The antibody covers a largely helical surface of a Pseudomonas heme-binding protein, where aromatic side chains sit beside charged ones and a loop and strand form one edge.

Target sequence: MNELLRQQPTITLRLAMQALQAALEKAEEEQVRISLVVVDPSGLPIHSAHMDRAPRPSQDIALNKALTAVGFGIATQGWQARLEKCSEGVRQGLPLQRNMALFGGGAPFLHEGQVIGAIGVSGASEAVDGHCAEAAVERVSTLLGH

Starting antibody variable domains: VH: QVQLQESGPGLVKPSETLSLTCTVSGFSYGYPGDHWVRQAPGKGLEWLGVIFFFNETAYNTPFTSRLTISVDTSKNQFSLKLSSVTAADTAVYYCARDYLTVMAHWGQGTLVTVSS VL: EIVLTQSPDFQSVTPKEKVTITCRASQSVGDYLHWYQQKPDQSPKLLIKHASTLVSGIPSRFSGSGSGTDFTLTINSLEAEDAATYYCQQVKSATETFGQGTKLEIK

Numbering runs sequentially along each chain rather than following an antibody scheme. All structures and binding outcomes here come from computation, not measurement. Each candidate is compared with its parent, the best design so far, and its mutations are dropped unless noted.

## Candidate 1

Heavy-chain tyrosine 29 goes to leucine and tyrosine 31 to aspartate. The first rests on target Leu110; the second packs against target Phe72 and hydrogen-bonds to it and Arg82. The candidate is predicted to bind worse. Leu29 keeps its contact while Asp31 loses both bonds, suggesting position 31 is responsible.

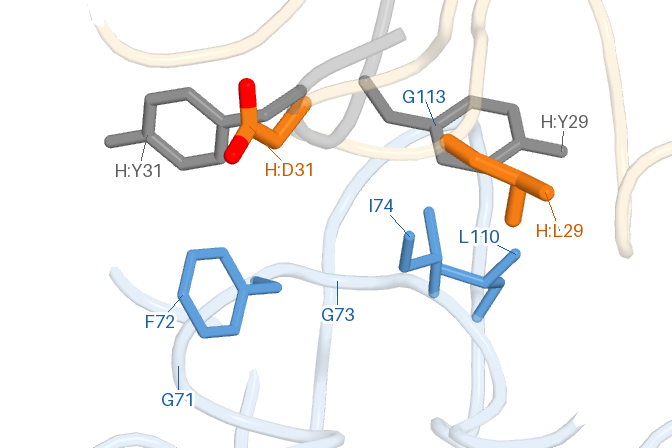
Heavy-chain tyrosine 31 to aspartate and tyrosine 29 to leucine near target Phe72 and Leu110, with old side chains gray, new ones orange and the target blue. Each close-up shows one of several predicted models, with close polar atoms joined by dashes; the description keeps to bonds found in a majority of the models.

## Candidate 2

Heavy-chain tyrosine 31, on target Phe72, changes to leucine. Light-chain serine 93, backbone-bonded to target Lys85, goes to glutamine, and neighbouring alanine 94 to tyrosine. Predicted binding is far worse. No reliable pose emerges to explain why.

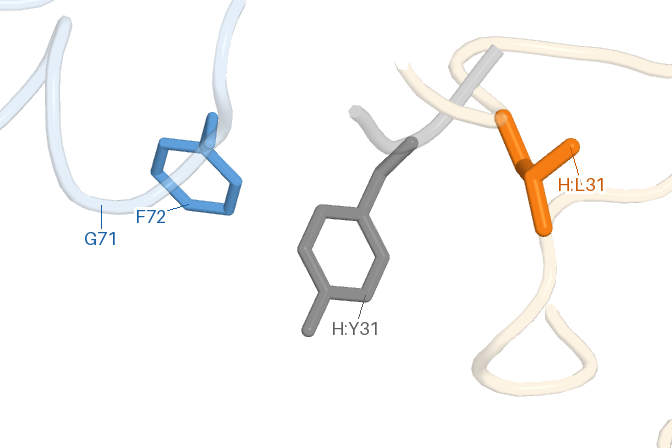
Heavy-chain tyrosine 31 to leucine, overlaid on the parent's pose beside target Phe72.

## Candidate 3

The mutations are heavy-chain serine 28 to glutamine and tyrosine 29 to aspartate, plus light-chain alanine 94 to serine. Only the tyrosine has a firm contact, with target Leu110. This candidate comes out ahead in the prediction and becomes the parent. Gln28 meets target Gly113, while Asp29 hydrogen-bonds to the backbone of target Gly113 and Val115, probably anchoring the site's edge.

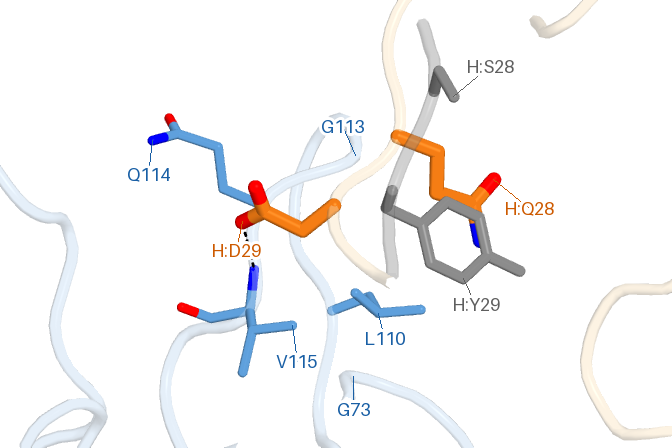
Heavy-chain tyrosine 29 to aspartate and serine 28 to glutamine beside target Gly113 and Val115.

## Candidate 4

Heavy-chain phenylalanine 27, on target Gly113 and Gln114, goes to tyrosine, and phenylalanine 52, on target Arg82 and Lys85, to isoleucine. Light-chain glutamate 96, salt-bridged to that lysine, goes to arginine. By the model, binding is far less likely. The pose is uncertain, but repulsion between arginine and lysine is plausible.

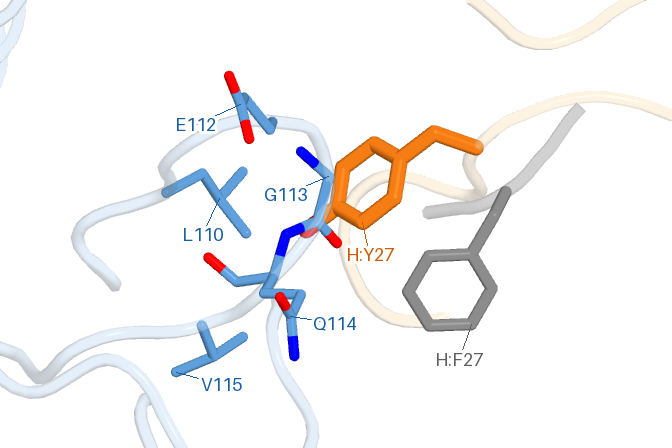
Heavy-chain phenylalanine 27 to tyrosine, overlaid on the parent's pose near target Gly113 and Gln114.

## Candidate 5

Heavy-chain alanine 104, without steady contacts, changes to tyrosine. Light-chain valine 91, backbone-bonded to target Lys85, goes to aspartate, and nearby serine 94 to alanine. The set is expected to hurt. Light-chain positions 91 and 93 both lose their bonds to the lysine, which new packing apparently cannot offset.

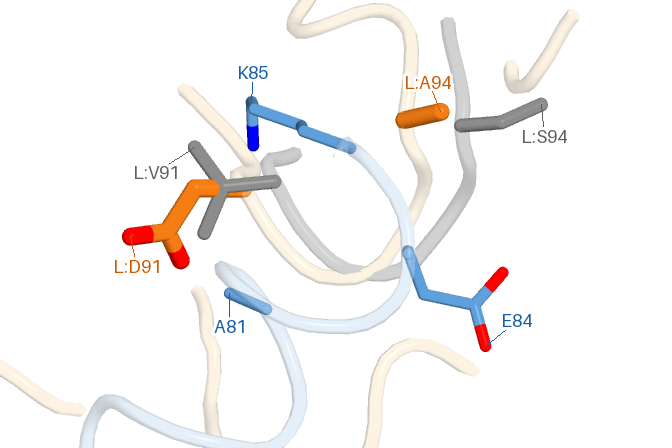
Light-chain serine 94 to alanine and valine 91 to aspartate around target Lys85.

## Candidate 6

Heavy-chain glycine 30 goes to proline, phenylalanine 52 to isoleucine and phenylalanine 53 to leucine. On the target, the glycine grazes Gly73, while the rings cover Arg82, Lys85, Phe72 and Trp79. The prediction puts this candidate far behind. With no dependable pose, backbone strain and lost aromatic packing remain guesses.

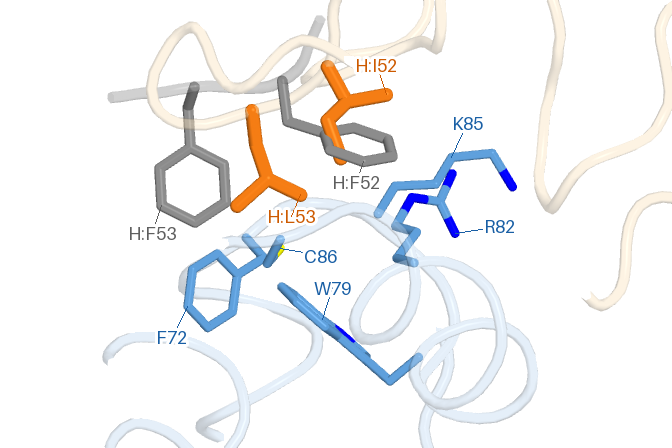
Heavy-chain phenylalanine 53 to leucine and phenylalanine 52 to isoleucine near target Trp79 and Arg82.

## Candidate 7

Heavy-chain phenylalanine 52, on target Arg82 and Lys85, changes to leucine, and leucine 100, on target Ile74 and Ala75, to tryptophan. Light-chain serine 93, bonded to target Lys85, goes to glycine. The mutations are predicted to be helpful and carry forward. Gly93 keeps the backbone bond, Trp100 reaches target Glu134, and heavy-chain Phe53 gains target Cys86, Val90 and Leu94. Broader packing probably explains the gain.

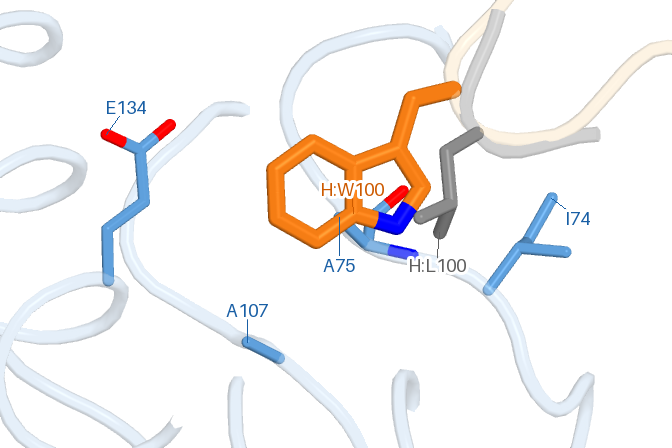
Heavy-chain leucine 100 to tryptophan beside target Ile74, Ala75 and Glu134.

## Candidate 8

Heavy-chain phenylalanine 27, against target Gly113 and Gln114, goes to serine, and glutamine 28, just brushing Gly113, to tyrosine. Predicted binding is about unchanged, so the parent stays. Ser27 and Tyr28 hydrogen-bond to the target backbone at Glu112 and Gly73 respectively, perhaps balancing the lost phenylalanine packing.

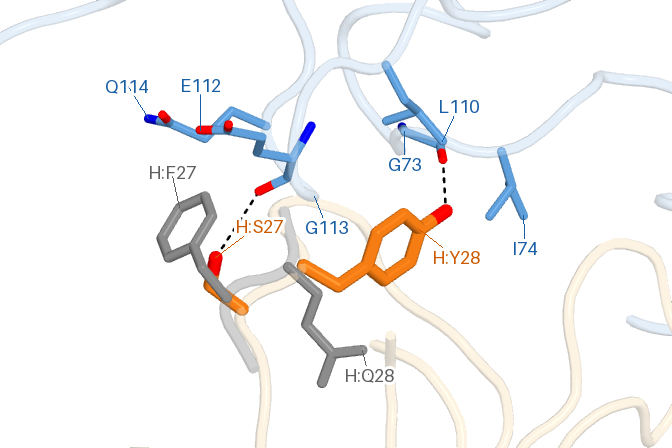
Heavy-chain glutamine 28 to tyrosine and phenylalanine 27 to serine near target Gly73 and Glu112.

## Candidate 9

Heavy-chain proline 32 changes to glutamine and light-chain lysine 92 to leucine. The proline skims target Ile74 and Arg82, the lysine target Ala81 and Glu84. The candidate is predicted to bind better, and both mutations stay. Gln32 remains marginal, but Leu92 settles against target Gln80 and Ala81, suggesting that a compact nonpolar side chain suits this helix.

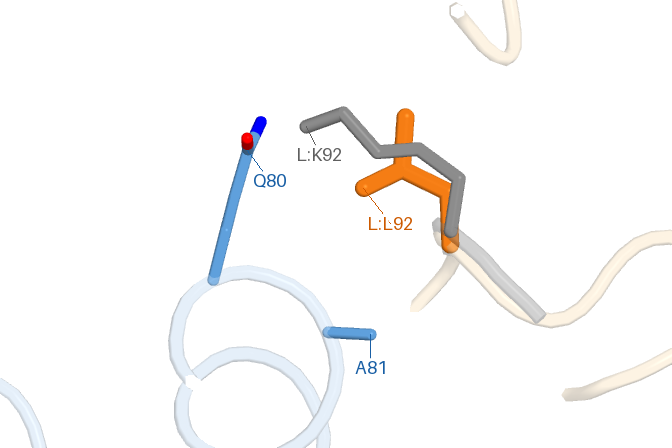
Light-chain lysine 92 to leucine beside target Gln80 and Ala81.

## Candidate 10

Heavy-chain glycine 33, grazing target Arg82, goes to proline, and phenylalanine 54, on target Phe72, to threonine. The pair is expected to hurt badly. The ring contact disappears and neighbouring binder residues lose target Val90, so the hydrophobic cluster probably loosens.

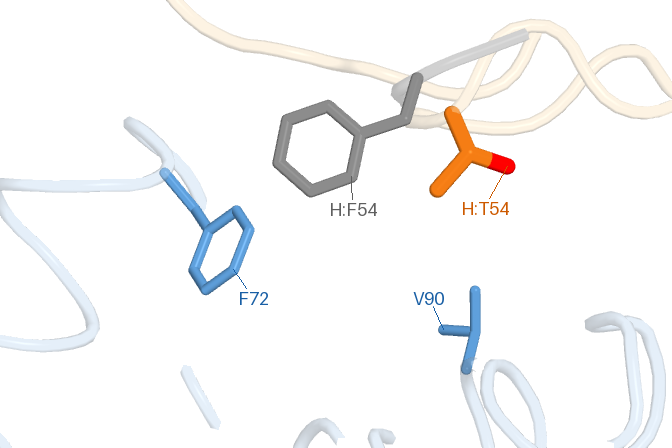
Heavy-chain phenylalanine 54 to threonine near target Phe72 and Val90.

## Candidate 11

Heavy-chain glycine 30, near target Gly73, changes to asparagine, and tryptophan 100, on target Ala75, Gln77 and Glu134, to glutamine. Light-chain leucine 92, on target Gln80 and Ala81, returns to lysine. The model finds binding far less likely. All three replacements make only glancing contact and heavy-chain Tyr31 leaves target Phe72, suggesting several causes.

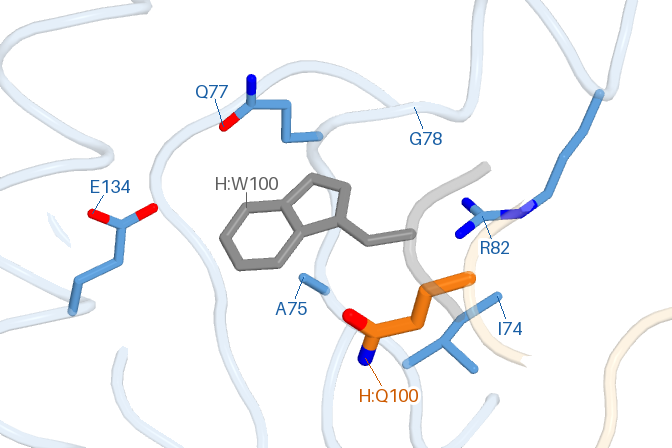
Heavy-chain tryptophan 100 to glutamine near target Ala75, Gln77 and Glu134.

## Candidate 12

Heavy-chain glutamine 28 goes to threonine and aspartate 29 to tyrosine, with light-chain serine 94 to alanine. Only the aspartate is closely engaged, bonding to target Gly113 and Val115. This candidate falls far behind in the prediction. Tyr29 makes neither bond, the likeliest explanation.

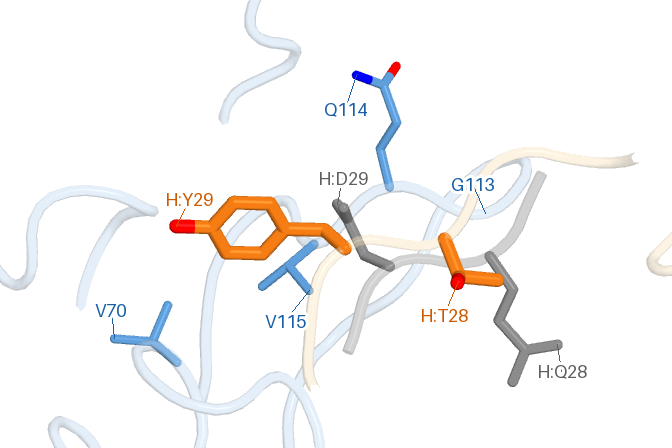
Heavy-chain aspartate 29 to tyrosine and glutamine 28 to threonine beside target Gly113 and Val115.

## Candidate 13

Heavy-chain glycine 30, near target Gly73, changes to phenylalanine, and tryptophan 100, bonded to target Gln77, to threonine. Light-chain leucine 92, on target Gln80 and Ala81, goes to tyrosine. The combination is predicted to be harmful. Phe30 gains packing on target Gly73 and Val115, apparently too little to repay contacts lost at the other two positions and heavy-chain Asp29.

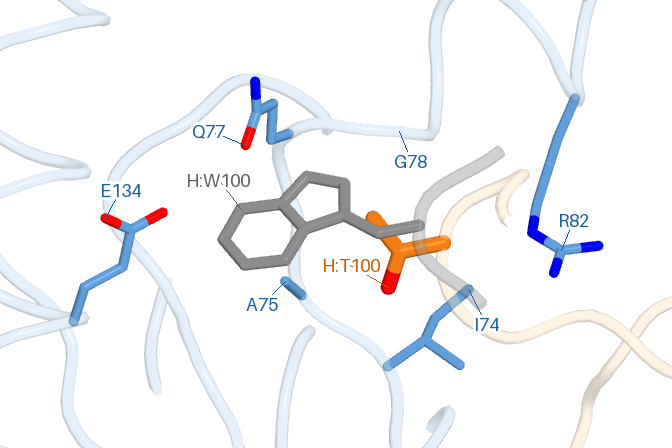
Heavy-chain tryptophan 100 to threonine near target Ala75 and Gln77.

## Candidate 14

Heavy-chain phenylalanine 27, on target Gly113 and Gln114, goes to tyrosine, and tyrosine 31, bonded to target Phe72, to proline. Light-chain serine 94, skimming target Lys85, goes to asparagine. Modelled binding is much worse. Proline, lacking both an aromatic ring and a backbone NH, loses the hold on Phe72. Heavy-chain Asp29 also loses its bonds, suggesting a shifted loop.

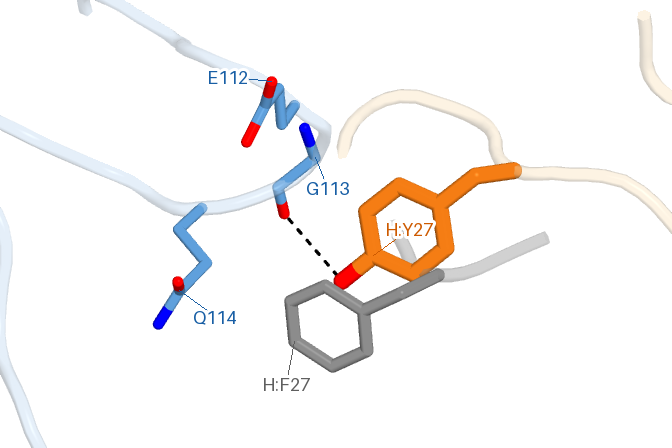
Heavy-chain phenylalanine 27 to tyrosine beside target Glu112, Gly113 and Gln114.

## Candidate 15

Heavy-chain aspartate 29, bonded to target Gly113 and Val115, changes to asparagine, and glutamate 56, bonded to target Ser87, to leucine. Together they are predicted to be very harmful. Asn29 makes no lasting contact, and Leu56 packs without hydrogen bonds. Either lost carboxylate could be responsible.

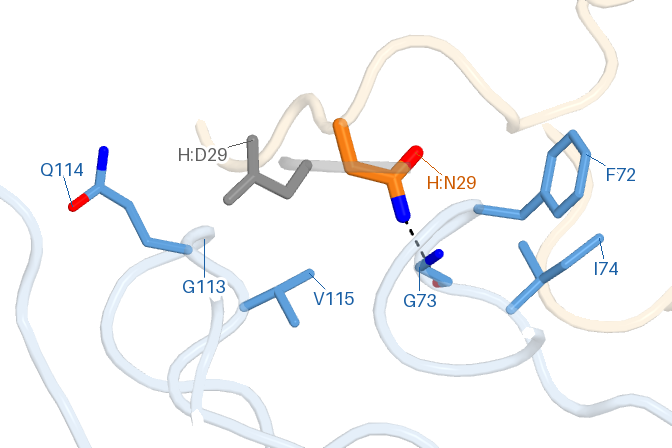
Heavy-chain aspartate 29 to asparagine near target Gly113 and Val115.

## Candidate 16

Heavy-chain glutamine 32 goes to tyrosine, glutamate 56 to methionine and alanine 58 to tyrosine. On the target, these respectively graze Ile74, bond to Ser87 and rest against Lys85. The candidate is far less likely to bind, by the model. No trustworthy pose results, though crowding and lost hydrogen bonds are possible causes.

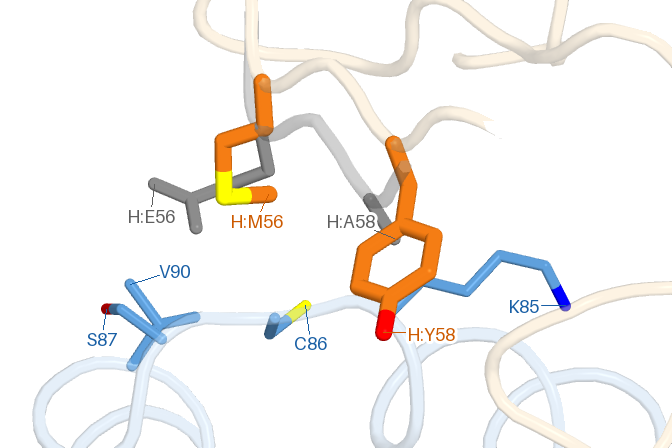
Heavy-chain glutamate 56 to methionine and alanine 58 to tyrosine near target Lys85 and Ser87.

## Candidate 17

Light-chain leucine 92, on target Gln80 and Ala81, changes to arginine, and serine 94, brushing target Glu84 and Lys85, to tyrosine. The result is predicted to bind far worse. Arg92 gains a salt bridge to target Glu84 and Tyr94 leans on Lys85, but light-chain Val91 loses its backbone bond and heavy-chain Phe53 some packing. The larger side chains may displace the binder.

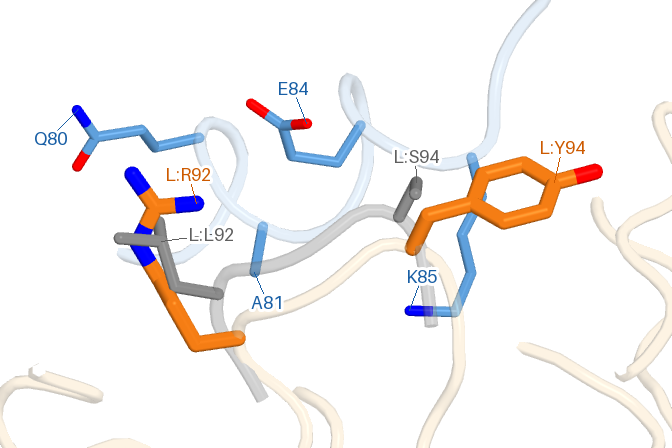
Light-chain leucine 92 to arginine and serine 94 to tyrosine beside target Glu84 and Lys85.

## What the target wants

Candidate 9 is the best overall, adding its mutations to those of candidates 3 and 7. It has a confidently modelled interface and is predicted to bind far better than the start.

Final sequence: VH: QVQLQESGPGLVKPSETLSLTCTVSGFQDGYQGDHWVRQAPGKGLEWLGVILFFNETAYNTPFTSRLTISVDTSKNQFSLKLSSVTAADTAVYYCARDYWTVMAHWGQGTLVTVSS VL: EIVLTQSPDFQSVTPKEKVTITCRASQSVGDYLHWYQQKPDQSPKLLIKHASTLVSGIPSRFSGSGSGTDFTLTINSLEAEDAATYYCQQVLGSTETFGQGTKLEIK

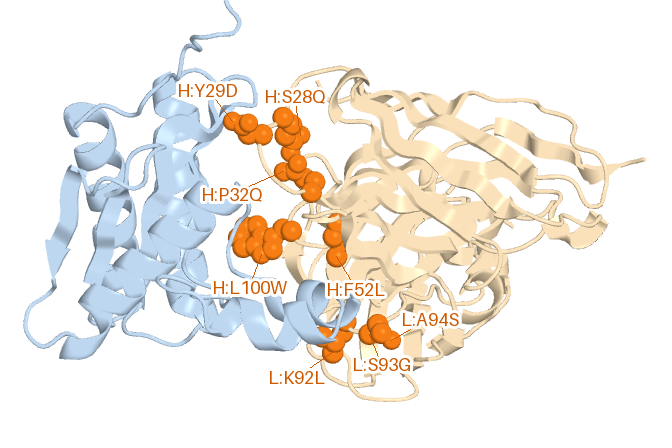
The final complex, with the target pale blue, the binder pale orange and mutated side chains as orange spheres.

Because the mutations come in groups, each position's role is an inference. On the heavy chain, the predictions favor aspartate at 29, where a short carboxylate can accept a hydrogen bond from the target's backbone, and glutamate at 56 for target Ser87. They favor aromatic rings at 31, 53 and 54 around target Phe72, with Phe53 extending over the adjoining hydrophobic patch. At 100 they favor tryptophan, whose broad ring both packs and donates a hydrogen bond to the backbone of target Gln77.

On the light chain, they favor leucine at 92 against the helix and a polar cradle for target Lys85, built from Glu96 and the backbones of Val91 and Gly93.

Heavy-chain positions 27 and 28 appear more tolerant. The predictions disfavor combinations that remove the acidic anchors, shrink the central aromatics, put proline at heavy-chain 30, 31 or 33, or place tyrosine at light-chain 94. A new contact, even a salt bridge, is not expected to help if it costs these established ones.